The target is the ribosomal processing cysteine protease Prp from a Clostridiales bacterium. The site is the edge and face of a β-sheet formed largely by the two ends of its chain.

Target sequence: MIRVFVQYGQDGLIREFAVKGHAGHGEAGRDIVCAAVSAVAQTAVIGLTDVVGICPKMVQKDGLLHCILPDGMSEREQAMAGTVLRTMFAGLKSIKCGYPNLLSIVEREVD

Starting 69-residue minibinder: STTITAYDKNGEKIFSFSFDEDDDDLDEVAASFLKQLREALPNGLDPELFEFALEVFLAVLDRIRRRRR

Backbone model:
């Protein structure tokens, strides 16, 4: 089971996400899905750092990727980061559509 | 306020819980959350998603408590 957490801020922008999975000891199909989820999430982080030019707070260990957007972003940075992370989440939801029993999604909204 | 939402395998909301982050009685909020989460089990909430939603809620509570200091 791959766990996807997404948190929105008061402005409706995604401010934080976490992806954790046990790719583990299943069939090859599970390994492919875990690789796909990892690629989508890591590409989003690369988009934040290399395309938007921001430095999120990151944890990567033990099958966890946890990313929190920094404070003090400009309006332009917030719009670009929002686009990157909404694209990421759309991709993760598309993967869940094809593999509904392999991904669990929990969202938190503020306000 | 804050809202925690969990989605089933069809992408539909299977559980949602809202509370005021400024509520003075977070223990009562936690009791209400757990009661409603447990009530969702017979309505199709998968046990894995139960554990995940609970983990998220507890992490959110911890952040709220830290912010109040």
């Amino acid at each position: 089971m791959i766990r996807v957490f997404v948190q929105y801020g008061q402005d409706g922008l995604i401010r934080e996400f976490a992806v954790k999975g046990h790719a583990g000891h299943g069939e090859a199909g599970r390994d492919i899905v875990c690789a796909a989820v990892s690629a989508v999430a890591q590409t989003a982080v690369i988009g934040l750092t290399d395309v938007v030019g921001i430095c999120p707070k990151m944890v990567q260990k033990d099958g966890l990727l946890h990313c929190i957007l920094p404070d003090g972003m400009s309006e332009r940075e917030q719009a670009m980061a929002g686009t990157v992370l909404r694209t990421m989440f759309a991709g993760l939801k598309s993967i869940k559509c094809g593999y509904p029993n392999l991904l669990s999604i929990v969202e938190r909204e503020v306000d | 306020s804050t809202t925690i939402t969990a989605y089933d395998k069809n992408g539909e909301k299977i559980f949602s819980f809202s509370f005021d982050e400024d509520d003075d009685d977070l223990d009562e909020v936690a009791a209400s959350f757990l009661k409603q989460l447990r009530e969702a089990l017979p309505n199709g909430l998968d046990p894995e998603l139960f554990e995940f939603a609970l983990e998220v809620f507890l992490a959110v509570l911890d952040r709220i408590r830290r912010r109040r200091r």

The binder's first strand pairs with target residues I105 to E109, while its second helix lies across target R3, F5, V106 and R108. Every mutation is in the binder, and each design is built on and compared with the current lead, initially the starting sequence. All structures and binding effects here are computed estimates that experiments would have to confirm.

Is predicted binding stronger or weaker with F52R? Much weaker. F52, on the second helix, rests against target R3, V4, F5, S104, I105 and V106, whereas the arginine design has no reliable placement. A positive charge probably suits this largely nonpolar patch poorly.

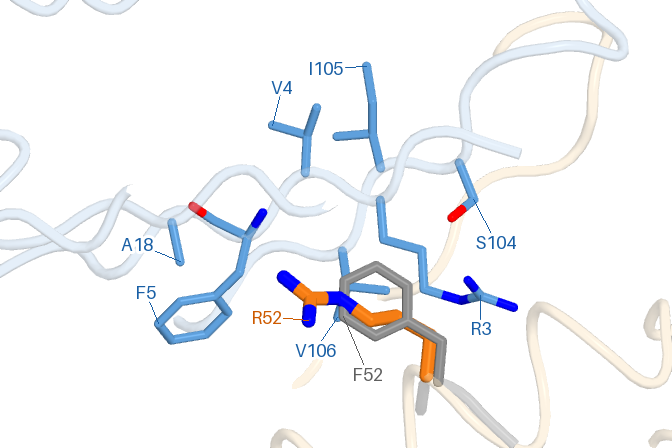
F52R near target R3, F5 and V106, with the old side chain gray, the new one orange and target residues blue. Here and below, any dashes link polar atoms that lie close in one sampled model; the discussion ignores those that don't recur across predictions.

Does G11D improve complementarity with the target? Yes, predicted binding improves. The loop glycine makes no lasting contact, but aspartate forms a salt bridge with target K96, the likely source of the gain. This design becomes the current lead.

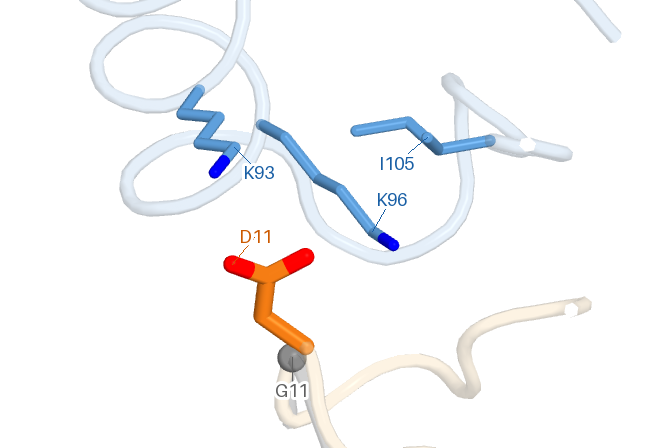
G11D with target K93, K96 and I105.

Would T2I leave binding unaffected? No, predicted binding drops sharply. In the first strand, T2 hydrogen-bonds to target R108 and the backbone of E109. Isoleucine lacks a hydroxyl for such bonds, which may be why no dependable complex emerges.

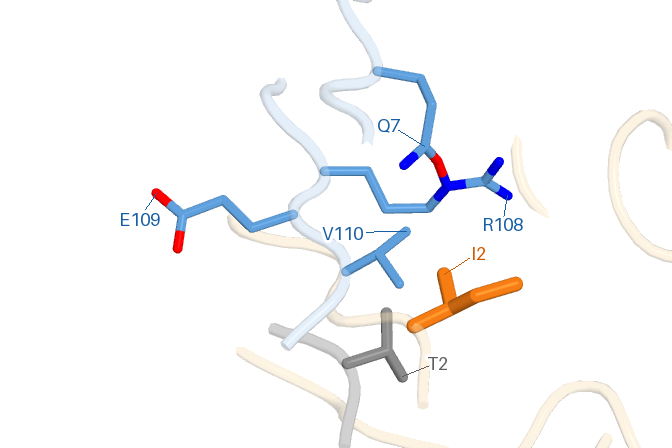
T2I with target R108, E109 and V110.

Should we expect stronger or weaker binding from D8A+D46S+V60E? Much weaker. Binder A8 keeps the backbone bond to target K96, S46 gives up a faint touch on M1, and E60 adds a salt bridge to R108. However, binder T2 loses both hydrogen bonds and Y7 slips off target I105. Glutamate may compete with T2 for the arginine, though no mutation is isolated.

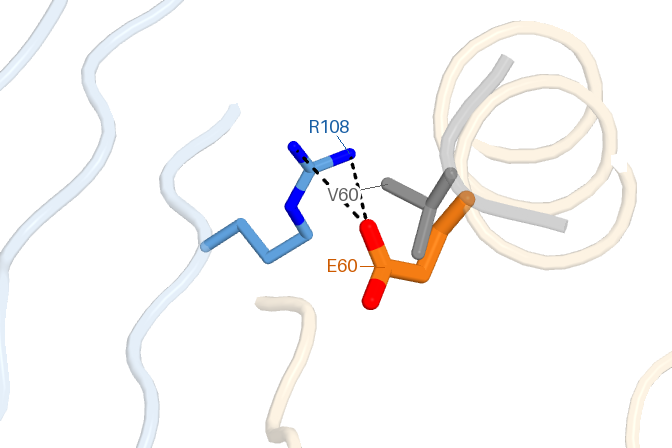
V60E beside target R108.

Does E28A improve the fit? No, predicted binding is about unchanged. Neither side chain at this first-helix position keeps contact with the target.

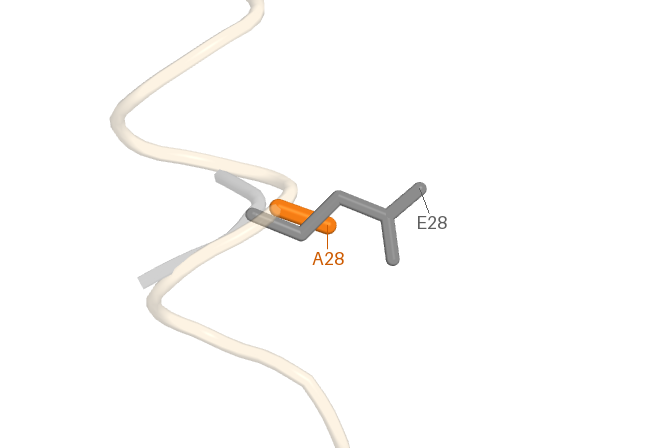
E28A, with no target residue near enough to draw.

Is it true that R67Y makes no difference? No, predicted binding falls. Tyrosine removes a positive charge near target R108 but makes no lasting contact itself. Meanwhile binder E21 loses its salt bridge to R108, and T2 its bond to the target's E109 backbone. Those losses may outweigh the relief from repulsion.

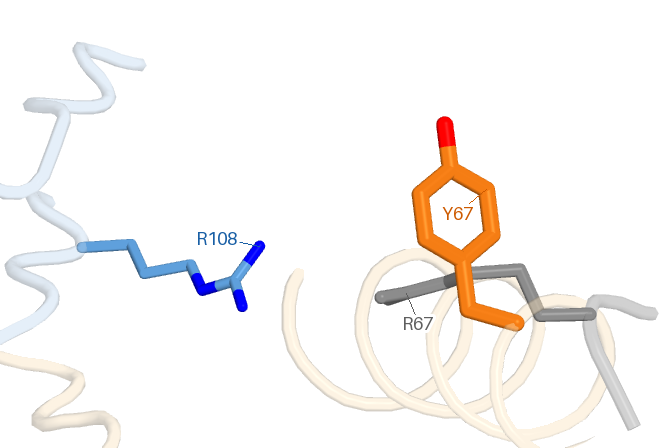
R67Y near target R108.

Which word fits predicted binding with E48D, stronger or weaker? Neither; it is about equal. The shorter acid on the second helix still lies against target M1 and pairs with R3, as glutamate does in the starting model. The current lead keeps E48.

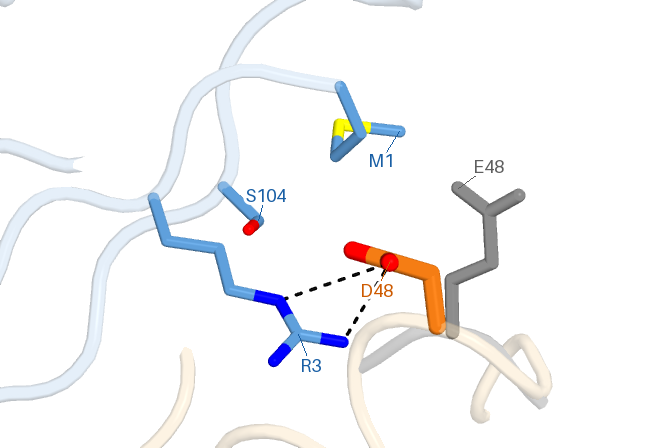
E48D with target M1, R3 and S104.

Does F52Y make the surfaces match better? No, predicted binding worsens. Tyrosine hydrogen-bonds to the target backbone at V4 and F5 but stops packing against F5 and I105. The polar bonds apparently do not repay the lost nonpolar contact.

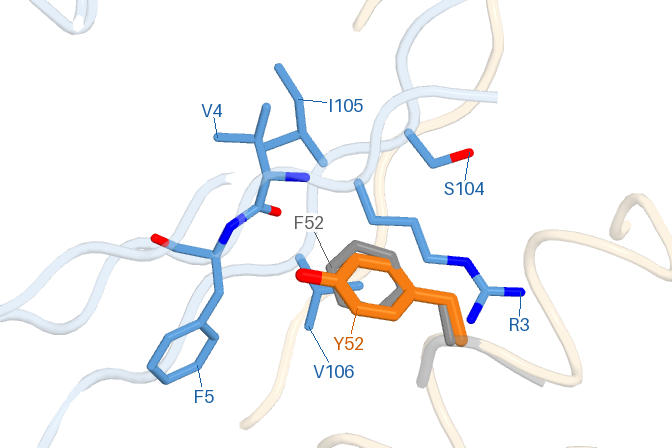
F52Y with target V4, F5 and I105.

Would binding stay the same with S1H+T3R+F52W? Yes, the prediction is essentially unaffected. Binder positions 1 and 3 keep their bonds to target D111 and E109, which run backbone to backbone. Tryptophan loses target I105 but retains F5 and bonds to the V4 backbone. A larger ring seems tolerable in this combination, though none of the three is carried forward.

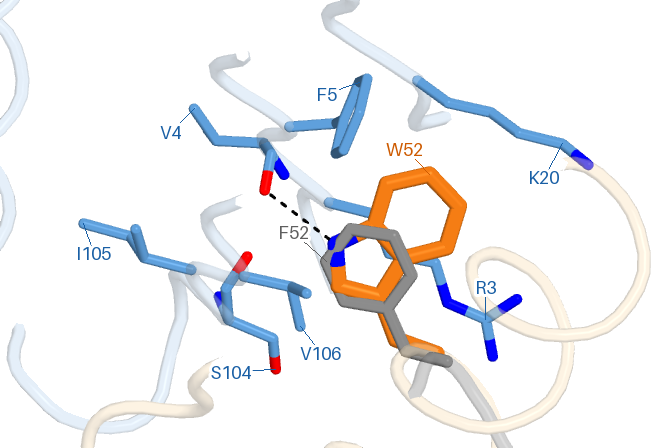
F52W with target V4, F5 and V106.

Is Y7F+E48Q+A53P predicted to bind more strongly or more weakly? More weakly. Binder F7 still lies against target I105 and E107 but lacks tyrosine's hydrogen bond to E107. Q48 leaves target M1, and P53 presses on V106 while its neighbour F52 loses I105. Proline may distort the helix, but the causes cannot be separated.

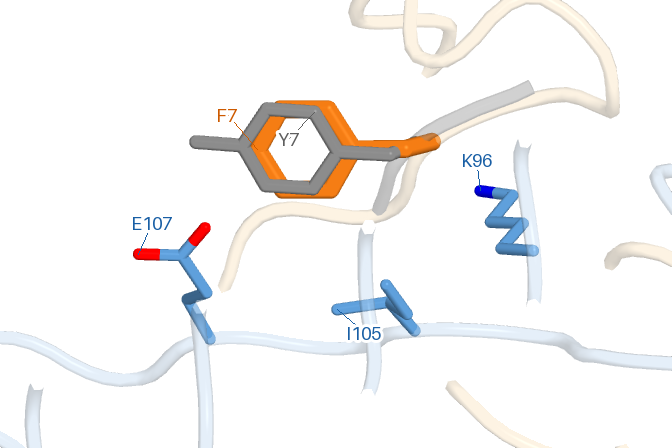
Y7F with target K96, I105 and E107.

Does V56L improve complementarity? No, predicted binding is far worse. V56 sits on the second helix against target F5 and V106, and with leucine the model finds no convincing arrangement. The space seems too tight for one more carbon.

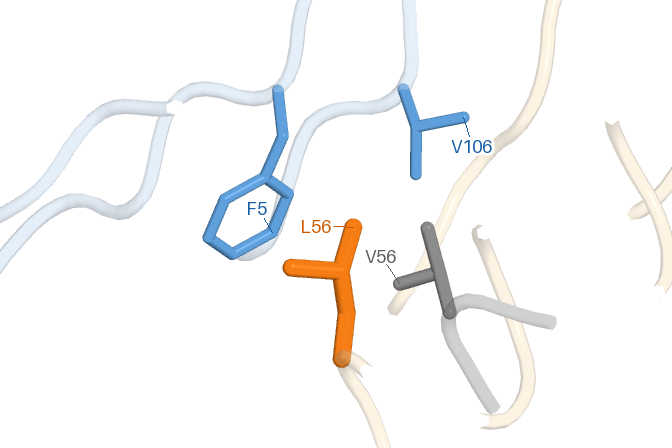
V56L with target F5 and V106.

Would D11N+A53I+E55Y leave binding untouched? No, predicted binding drops. Binder N11 trades the salt bridge with target K96 for a hydrogen bond, and I53 only grazes V106, as alanine does. Y55 gives up the salt bridge with target R3 to reach L64 and H66, while binder F52 loses target S104 and I105. Losing two charge pairs plausibly contributes.

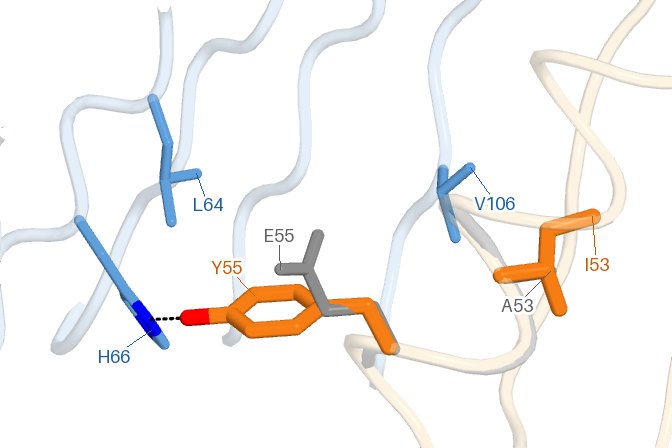
E55Y and A53I with target L64, H66 and V106, the old binder laid onto the new pose.

What about D11T+D46Q+F52Y, stronger or weaker? Much weaker, by prediction. Binder T11 lies against target K93 and K96 without a salt bridge, and D8 loses its backbone bond to K96. Q46 gains a hydrogen bond to target N101, but Y52 again sheds packing on F5 and I105. Tyrosine is unfavorable alone, and the loop changes may add to the cost.

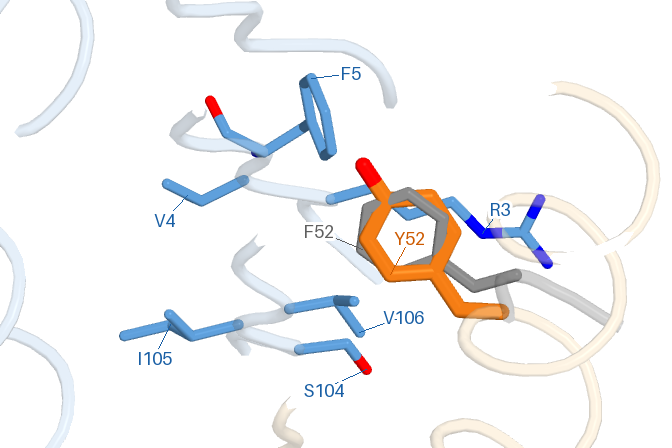
F52Y with target F5, I105 and V106.

Does Y7F+E51D+A59D give a better interface? Yes, predicted binding improves. Binder F7 keeps its backbone pairing and its packing on target I105 and E107, losing only the side-chain hydrogen bond. On the second helix, D51 merely brushes target R3, like the glutamate before it, and position 59 stays out of contact. The contacts do not explain the gain. All three mutations join G11D in the current lead.

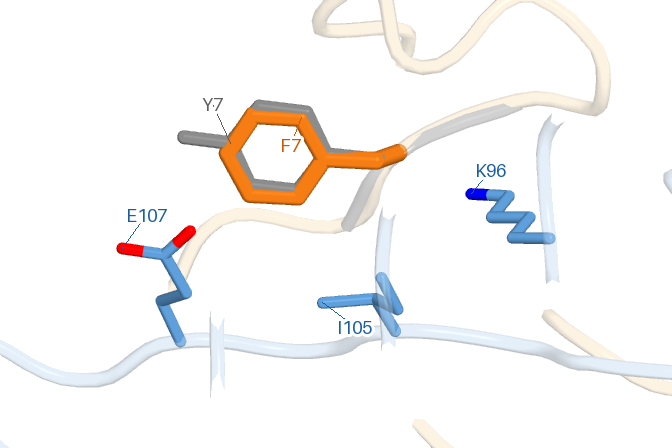
Y7F beside target K96, I105 and E107.

Is binding indifferent to F7Y+E21D+F52N? No, it is predicted to fall steeply. Binder Y7 regains the bond to target E107 but leaves the I105 side chain, and D21 preserves the salt bridge with R108. N52 hydrogen-bonds to target S104 yet packs against only R3 and V106. The shrunken nonpolar contact is a likely contributor.

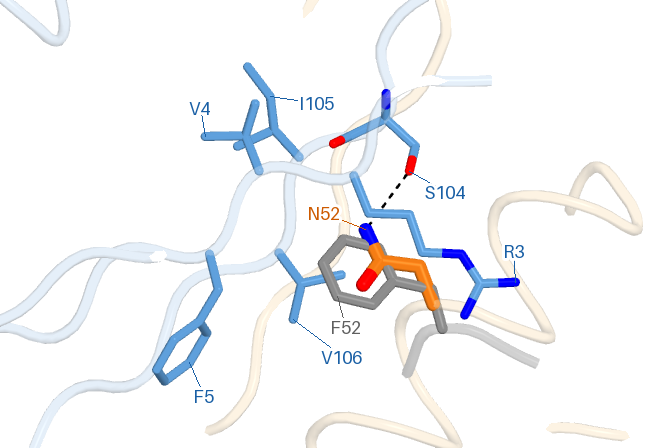
F52N with target R3, S104 and V106.

Does T2A+T5K+F7H come out stronger or weaker in the prediction? Much weaker. Binder K5 gains a salt bridge with target E109, and H7 bonds to K96 and E107. But H7 no longer packs against target I105, and A2 loses both of threonine's hydrogen bonds. The new polar contacts apparently cannot compensate.

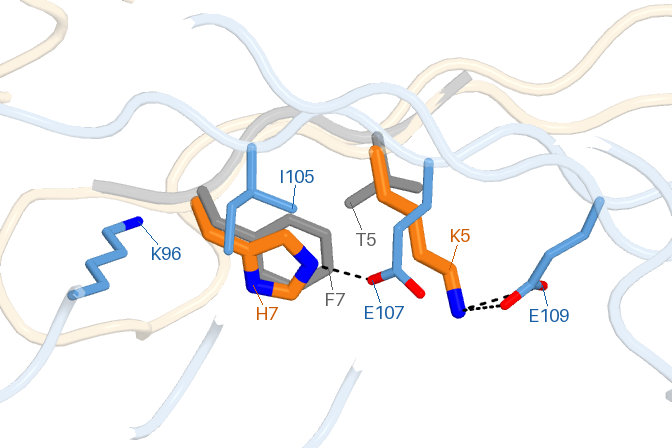
F7H and T5K with target K96, I105, E107 and E109.

Does T5V+F7M+F52T improve complementarity? No, predicted binding worsens greatly, and no trustworthy complex remains to inspect. The current lead pairs T5 with the target's E107 backbone and sets F7 and F52 against target I105. Removing both rings may be too much, though no single mutation can be blamed.

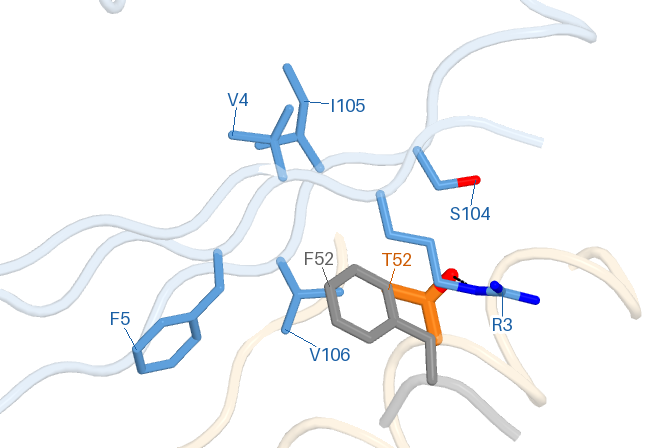
F52T with target F5, I105 and V106.

Would F7D leave binding as it is? No, predicted binding drops sharply. Aspartate keeps the strand pairing but loses the ring's packing and puts a negative charge beside target E107. The salt bridges from binder D11 to target K96 and binder E48 to target R3 also vanish. Repulsion and lost packing probably act together.

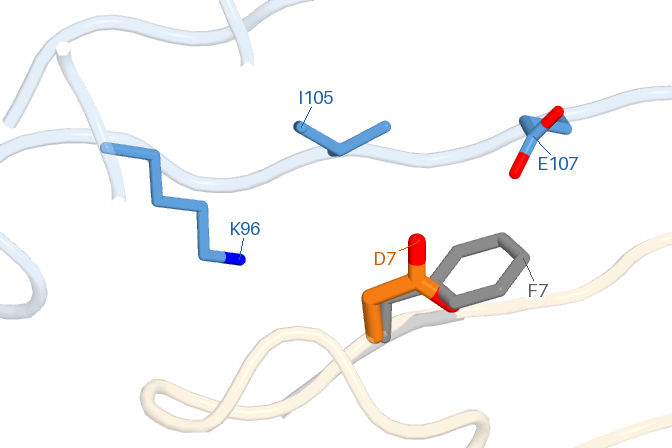
F7D with target K96, I105 and E107.

The best design overall carries Y7F+G11D+E51D+A59D. Its modelled interface is confident, and its predicted binding is far better than that of the start.

Final sequence: STTITAFDKNDEKIFSFSFDEDDDDLDEVAASFLKQLREALPNGLDPELFDFALEVFLDVLDRIRRRRR

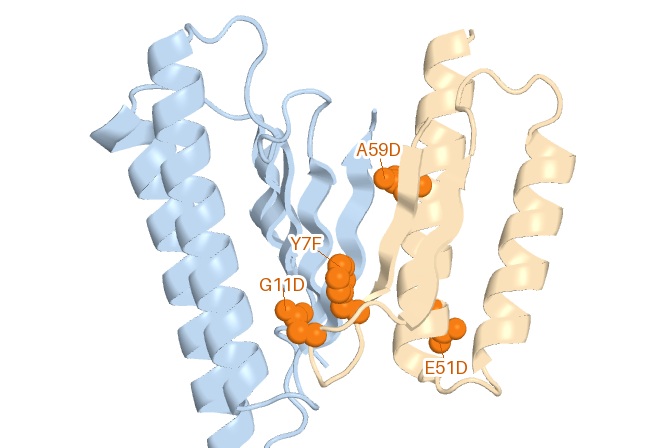
The final complex, with the target pale blue, the binder pale orange and side chains that differ from the start as orange spheres.

So what does this target want? The predictions favor a binder strand paired along target I105 to D111, with threonine at position 2 bonding to R108 and E109, and an aromatic ring at position 7 lying against I105 and E107. On the helix, they favor phenylalanine at 52, with tryptophan possibly tolerated, and a compact valine at 56, both against target F5 and V106. Around this core, the favored design sets acids against the target's positive charges: binder D11 at K96, E21 at R108, and E48 and E55 at R3. Only the acid at 11 shows a predicted gain on its own.

The predictions argue against charged or small polar side chains at 52, an acid at 7, extra bulk at 56 and loss of the hydroxyl at 2. They also caution against adding a salt bridge or removing a repulsion when existing contacts are lost in the exchange.